# An antibody Fv against a 4Fe-4S ferredoxin-type protein

The starting design was an antibody Fv that sat across helices and loops of a 4Fe-4S ferredoxin-type domain-containing protein, making most of its contacts through CDR-H2 and CDR-H3.

Target sequence: MTKIKHFRDKCIGCAYCVEIAPEFWKMNMEDGRCDLVGSARNRSWFELEIFQDEVERNRKVAAICPGKCIRIETK

Starting design: VH: QVQLVQSGAEVKKPGASVKVSCKAFGYTFTDDAIHWVRQAPGQGLEWVGWILPILDLKRYAQKFQGRVTMTRDTSISTAYMELSRLRSDDTAVYYCARSEYDNFHGFDSWGQGTMVTVSS VL: DIQMTQSPSSVSASVGDRVTIACQASQYITDKLNWYQQRPGKAPQLLIYKATNLQSGVPSRFSGSGSGTDFTLTINSLQPEDFATYYCQQLFGSIATFGGGTKLEIK

Co-folded model of the target and the binder:
């Protein structure tokens, strides 16, 4: 089981996430931060379970994020 | 010190293509975006697009979709912009400019510009 | 695309004057607005980034203000070298748009 975790409060709104993986990430036009589409909130983190074939693309998102606000965790 | 050095002036006929190069010095080329901006004689600045070399990630202004291709060669720290099916109104100076990693610190280093003249 | 409306398109002023230049975005862009100076025949130079931050090496007589949709560049005590064209530029999300420019001329 692999999960994306987004600490949205640290997002600076660079939008690289949207360019890499537009099916997972959308720009919120009200505050300029990215939303992880379909995620569930767990305290300050927004979490989404993903399939194996979705992992690499989102690892690129996590790696390029200037705010270091995206993590990919496997249990 | 950051420096961007562009290829020389070009004269082209309508319908041709042009490829402008931008060689980077003084920073880790792969880490920062390269933006392309053009300026027609007597006119304002017009954004063409960007490339982020580490991922070959790119975005073009809607006006140039289908006519512009941005590429890079990381082995020689060089970005390229190719514009096809040239028209007389593509006559402009074409600049490359670096934006730091997060794109929010503005375009802090610019190339010297490349004049592209399209005339019949 | 986000439209950037810059006003005035030109202004005449004297050395020592205070000049303000306005830039309005067609939608909310947070503070993601930059200002550039371009002297004739030269590449643009960054003055202000993220609406209010002075780029290193830029004189303190330049300042930026605003957030959201309405932004201002102010030049206090205009100097001879400040006669140039000024551009605002948004970088909200992954695309950029420049304003139409403001030409600052000596009176």
């Amino acid at each position: 089981m692999t999960k994306i975790k987004h600490f949205r409060d640290k997002c600076i709104g660079c939008a690289y996430c949207v360019e890499i993986a537009p099916e997972f990430w959308k720009m919120n036009m009200e505050d300029g931060r990215c939303d992880l589409v379909g995620s569930a909130r767990n305290r300050s983190w927004f979490e989404l379970e993903i399939f194996q074939d979705e992992v690499e693309r989102n690892r690129k998102v996590a790696a390029i994020c200037p705010g270091k606000c995206i993590r990919i965790e496997t249990k | 010190q950051v420096q961007l050095v562009q290829s020389g002036a070009e004269v082209k006929k309508p319908g041709a293509s042009v490829k402008v190069s931008c060689k980077a010095f003084g920073y880790t080329f792969t880490d920062d975006a390269i933006h392309w901006v053009r300026q027609a004689p007597g006119q304002g600045l017009e954004w063409v697009g960007w490339i982020l070399p580490i991922l070959d990630l790119k975005r073009y202004a809607q006006k140039f979709q289908g006519r512009v291709t941005m590429t890079r060669d990381t082995s020689i720290s060089t970005a390229y912009m190719e514009l096809s099916r040239l028209r007389s109104d593509d006559t402009a100076v074409y600049y490359c400019a670096r934006s730091e990693y997060d794109n929010f610190h503005g375009f802090d280093s610019w190339g010297q510009g490349t004049m592209v003249t399209v005339s019949s | 695309d986000i439209q950037m409306t810059q006003s005035p398109s030109s202004v005449s002023a004297s050395v020592g004057d205070r000049v303000t230049i306005a830039c309005q975005a067609s939608q909310y862009i947070t503070d993601k607005l930059n200002w550039y100076q371009q002297r004739p025949g030269k590449a643009p130079q960054l003055l202000i980034y993220k609406a209010t931050n002075l780029q290193s090496g830029v004189p303190s007589r330049f300042s930026g203000s605003g957030s959201g949709t309405d932004f201002t560049l102010t030049i206090n005590s205009l100097q001879p070298e400040d006669f140039a064209t000024y551009y605002c530029q948004q970088l909200f999300g992954s695309i950029a748009t420049f304003g139409g420019g403001t030409k600052l001329e000596i009176k």

All structures and effects on binding described here came from computational prediction, not from experiment. Numbering is sequential along each chain; binder residues are labeled VH or VL, and unlabeled residues are the target's.

VH W50, L52, L55 and L57 covered the target's helical residues Y16, E19, I20 and I64, while VH R59 formed a salt bridge with E19. VH Y101 hydrogen-bonded to the backbone of I64, and VH F104 lay against I12, G13 and C14. VL F92 rested on M29 and G32. Each mutant was built on and compared with the best design so far, called the reference.

## CDR-H3 and the surrounding loops

The first mutant combined D to E at VH position 102 with F to K at VL position 92, and was predicted to reduce affinity greatly. VH D102 had contacted I12 and P66, and VL F92 had offered M29 a nonpolar ring. No reliable pose emerged to show whether the longer acid or the new positive charge was responsible.

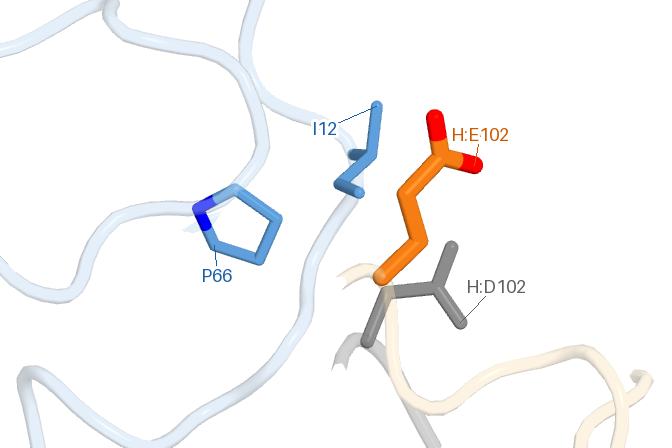
D to E at VH position 102 beside target I12 and P66, with the old side chain gray, the new one orange and target residues blue. Only one of the repeated predictions is pictured each time, with dashes for its possible hydrogen bonds; the description keeps to bonds found in a majority of the models.

L to W at VH position 52, with Y to F at VH position 101, sharply weakened predicted binding. The mutant could not be placed with confidence. Tryptophan may have crowded Y16 and I64, and phenylalanine lacked the hydroxyl that had bonded to the I64 backbone.

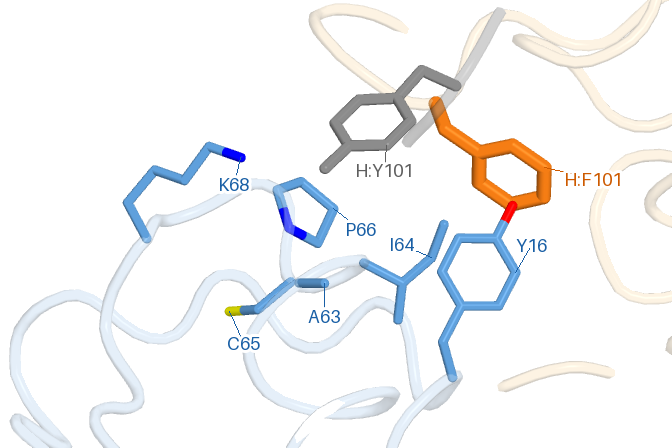
Y to F at VH position 101, laid onto the reference pose, with target Y16, I64, C65 and P66.

When A to P at VH position 33 and F to K at VL position 92 were modeled, the complex was greatly destabilized and its arrangement became uncertain. VH A33 had only grazed Y16, though proline can strain a loop. The lysine's recurrence cast suspicion on it without isolating its effect.

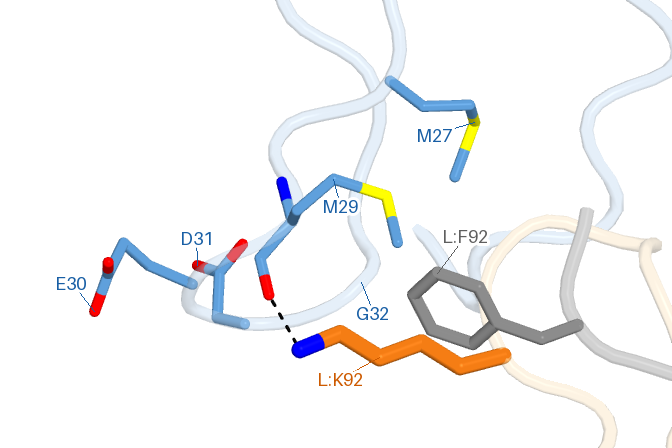
F to K at VL position 92, near target M29, D31 and G32.

Taking on D to E at VH position 102 and G to Y at VH position 106 gave a predicted improvement in binding. VH E102 only brushed I12 and P66, and VH Y106, like the glycine, made no lasting contact. Around them, VH L57 and F104 gained contact with Y16, and VH H105 bonded to the G13 backbone. Meanwhile, VH F104 left I12 and G13, and the VH Y101 backbone lost its bond to Y16. The pair may have reshaped CDR-H3, and both edits entered the reference.

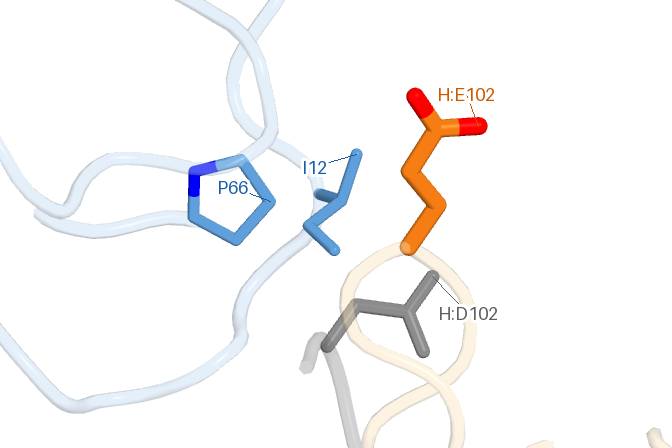
D to E at VH position 102, with target I12 and P66.

The substitutions L to R at VH position 55 and F to W at VH position 104 greatly reduced predicted affinity, leaving no dependable pose. A charge may have suited nonpolar I64 poorly, or the larger ring may have fitted badly against C14 and Y16.

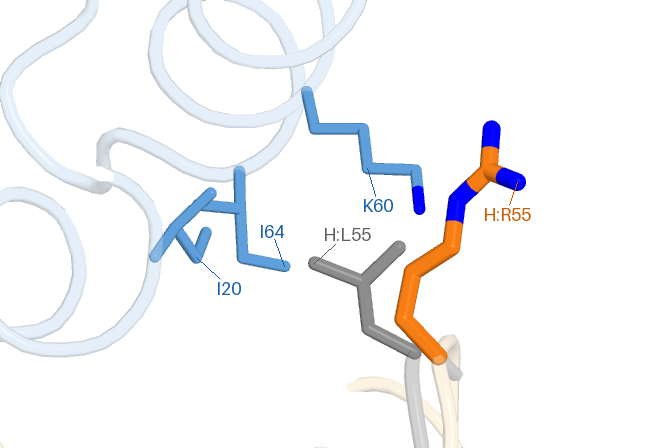
L to R at VH position 55, laid onto the reference pose, with target I20, K60 and I64.

## The rim and the helical patch

N to T at VL position 53 had essentially no effect on predicted binding. Neither side chain engaged the target steadily, and the reference was kept.

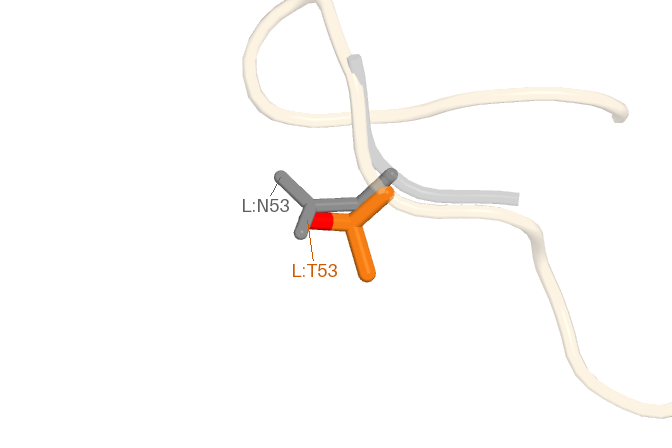
N to T at VL position 53, with no target residue close enough to draw.

When L to N at VH position 57 and Y to F at VH position 101 were modeled, the complex was severely destabilized, with no trustworthy pose. Polar asparagine was plausibly a poor replacement for leucine against Y16, E19 and I20. Phenylalanine, for its part, could not keep the tyrosine's hydrogen bonds to the backbone of I64 and C65.

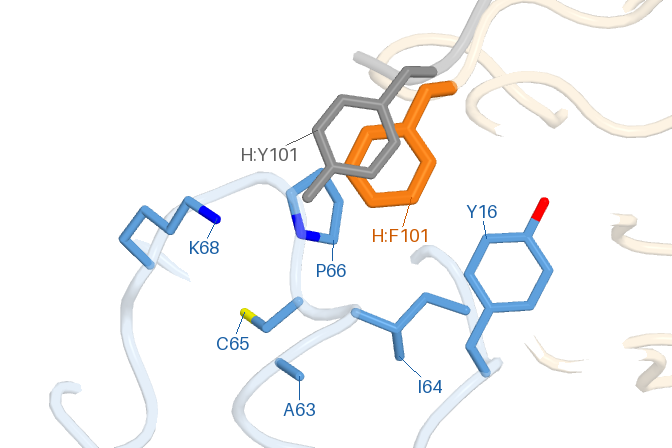
Y to F at VH position 101, among target Y16, I64, C65 and P66.

Giving the binder I to V at VH position 54 and T to R at VL position 30 left predicted binding about the same. Valine, like isoleucine, skimmed I64. The arginine exchanged threonine's packing against D31 for a bond to its backbone, but approached the target's R33, where repulsion may have offset any gain. Neither edit was retained.

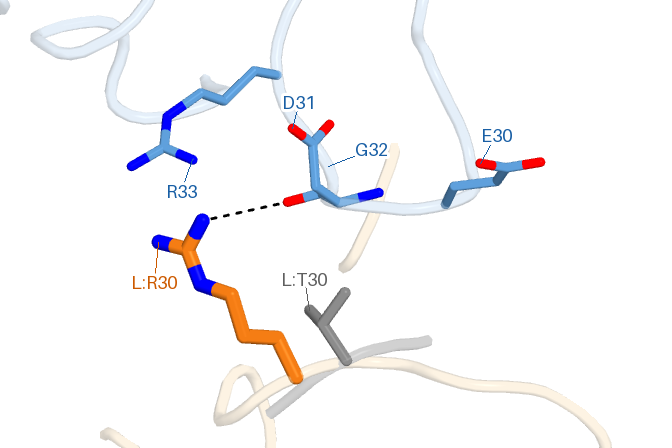
T to R at VL position 30, near target E30, D31 and R33.

## CDR-H3 against the cysteine-bearing loops

The substitutions H to W at VH position 105 and G to I at VL position 93 were roughly neutral for predicted affinity. Tryptophan gave up histidine's bond to the G13 backbone and leaned on I12, while isoleucine added packing against M27 and M29. Gains and losses may have canceled, and the reference stood.

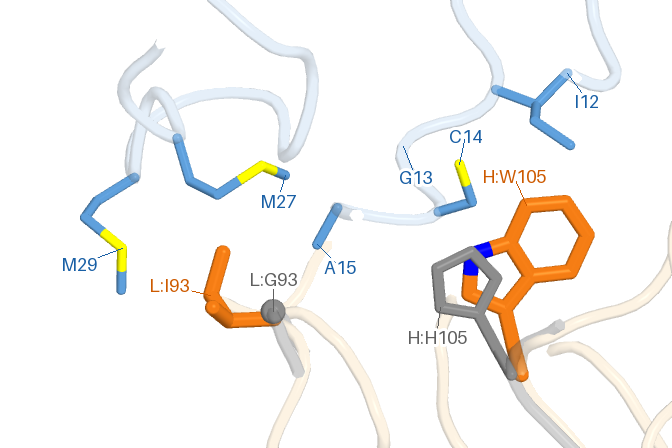
H to W at VH position 105 and G to I at VL position 93, with target I12, G13, M27 and M29.

Y to H at VH position 101 improved predicted binding. Histidine kept the bond to the I64 backbone and the contacts with I64 and P66, lost the bond to C65, and added packing against Y16. The smaller polar ring apparently fitted this site better, and the mutant became the reference.

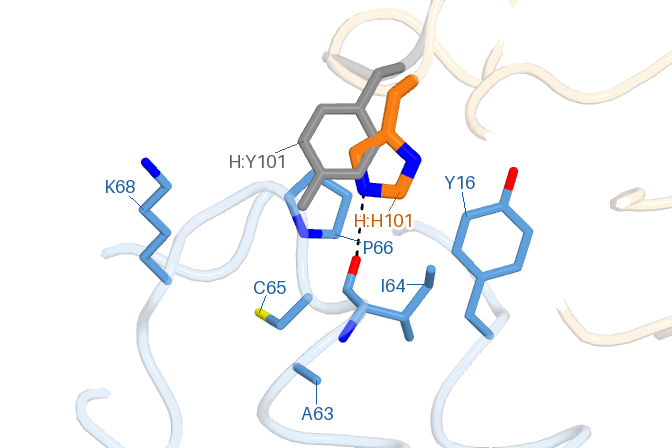
Y to H at VH position 101, with target Y16, I64, C65 and P66.

When H to L at VH position 101 was modeled, the complex was destabilized. Leucine still touched Y16, I64 and P66 but could not bond to the I64 backbone, and VH H105 lost its packing against G13. Nonpolar contact alone seemed unable to match a hydrogen-bonding ring.

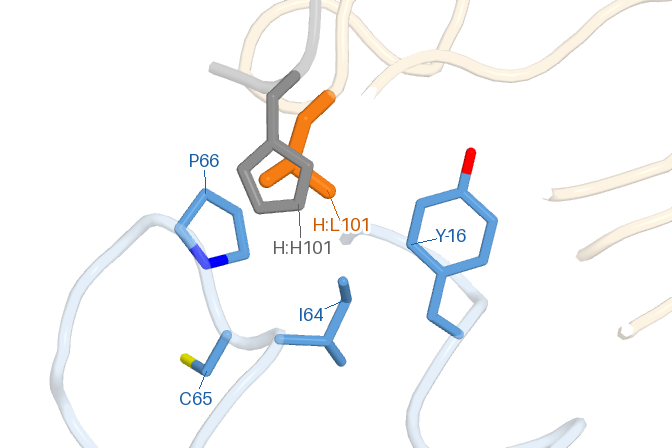
H to L at VH position 101, beside target Y16, I64 and P66.

## CDR-H2, CDR-L3 and the surface around Y16

With W to I at VH position 50, the binder showed a large predicted loss of binding and had no well-defined pose. The broad indole had spanned Y16 and E19, a surface that isoleucine was probably too small to cover.

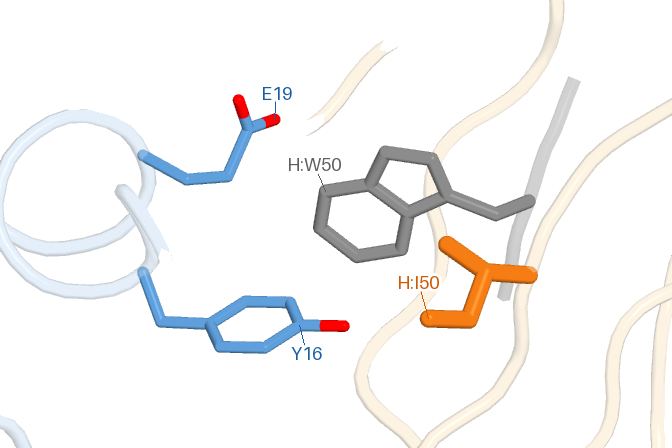
W to I at VH position 50, with target Y16 and E19.

The A to G substitution at VL position 96 enhanced predicted affinity and was carried forward. Neither residue held a steady target contact, so the effect was presumably indirect, perhaps through a more pliable CDR-L3. VL S94 switched its hydrogen bond from E19 to the C14 backbone, and VL F92 took over contact with D31 from VL T30.

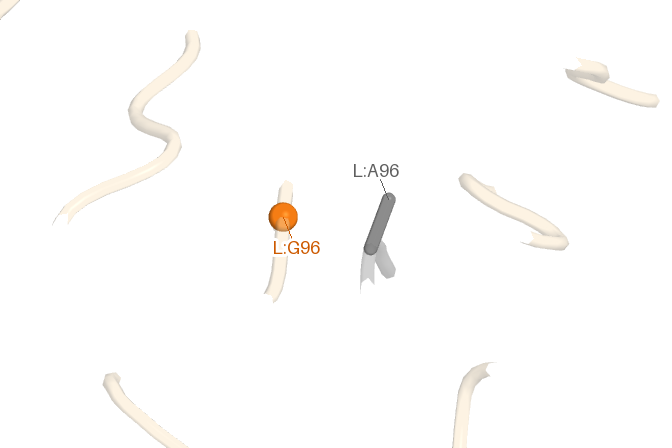
A to G at VL position 96, with no target residue near enough to show.

F to K at VL position 92, now made alone, weakened predicted binding. Lysine preserved the contacts with M29, D31 and G32 and even bonded to the backbone of M29 and E30, but VH H105 lost its hold on G13. The new bonds apparently did not compensate for that loss and the missing ring.

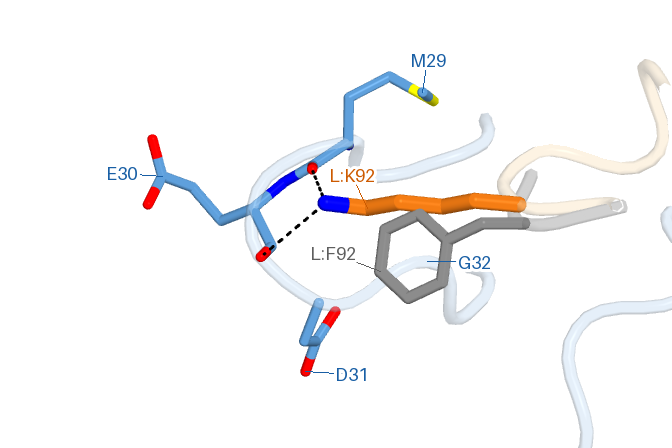
F to K at VL position 92, with target M29, E30, D31 and G32.

When L to I at VH position 52 and E to D at VH position 102 were modeled, the complex was strongly destabilized and could not be reliably positioned. Isoleucine branches closer to the backbone and may have fitted Y16 and I64 poorly. Alternatively, the shorter acid may have unsettled CDR-H3.

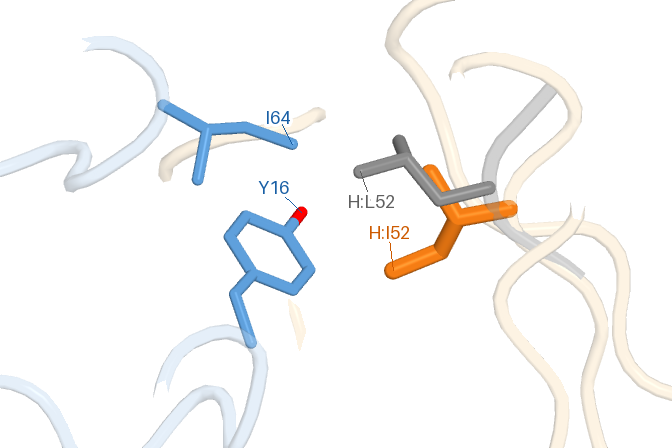
L to I at VH position 52, beside target Y16 and I64.

Adopting S to V at VL position 94 brought a predicted loss of binding. Valine touched A15, and VL T30 regained D31, but the serine hydroxyl's bond to the C14 backbone was gone and had probably been worth more.

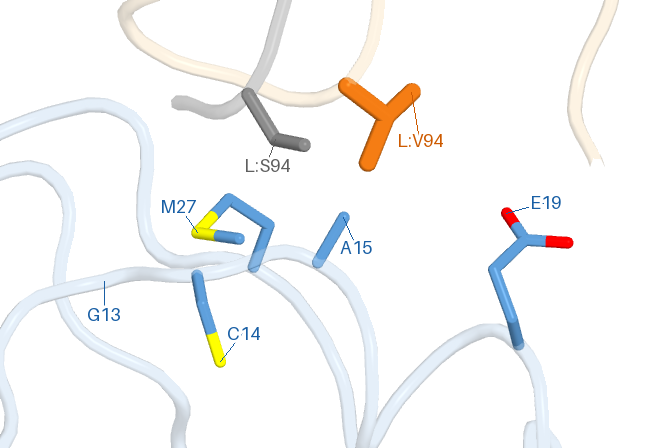
S to V at VL position 94, near target C14, A15 and E19.

The F to M substitution at VH position 104 greatly reduced predicted affinity. Methionine still met C14 and Y16, and VL T30 regained D31, so the contacts did not explain the drop. The flat, rigid shape of phenylalanine may have mattered.

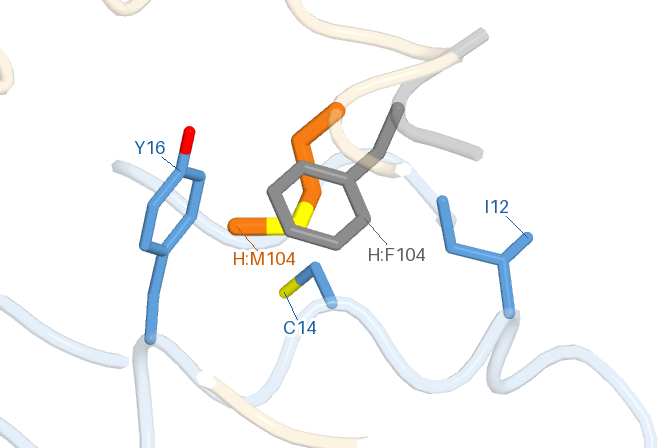
F to M at VH position 104, with target I12, C14 and Y16.

## The whole interface

The best design carried Y to H at position 101, D to E at position 102 and G to Y at position 106 in VH, with A to G at position 96 in VL. It was predicted to bind far better than the start, although confidence in its interface was moderate.

Final design: VH: QVQLVQSGAEVKKPGASVKVSCKAFGYTFTDDAIHWVRQAPGQGLEWVGWILPILDLKRYAQKFQGRVTMTRDTSISTAYMELSRLRSDDTAVYYCARSEHENFHYFDSWGQGTMVTVSS VL: DIQMTQSPSSVSASVGDRVTIACQASQYITDKLNWYQQRPGKAPQLLIYKATNLQSGVPSRFSGSGSGTDFTLTINSLQPEDFATYYCQQLFGSIGTFGGGTKLEIK

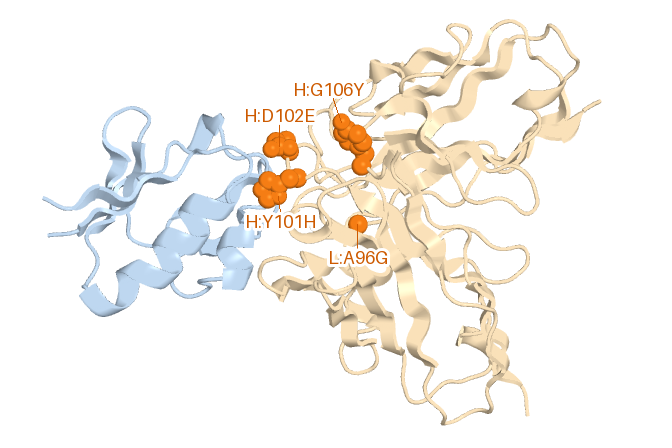
The final complex, with the target pale blue, the binder pale orange and the side chains that differ from the start as orange spheres.

The predictions favored close nonpolar cover of the target's Y16 and its neighbors, with the clearest evidence for tryptophan at VH 50 and phenylalanine at VH 104. Leucines at VH 52, 55 and 57 completed that cover, though they were changed only alongside other edits, and the salt bridge from VH R59 to E19 went untested.

They also favored hydrogen bonds to the target's backbone, from histidine at VH 101 to I64 and from serine at VL 94 to C14, along with phenylalanine at VL 92 against M29. Glycine at VL 96 and the pair VH E102 and Y106 seemed to help indirectly. The changes to avoid, by these predictions, were replacing the rings at VH 50, VH 104 or VL 92 with nonaromatic side chains, and trading the hydrogen bonds at VH 101 or VL 94 for purely nonpolar contact.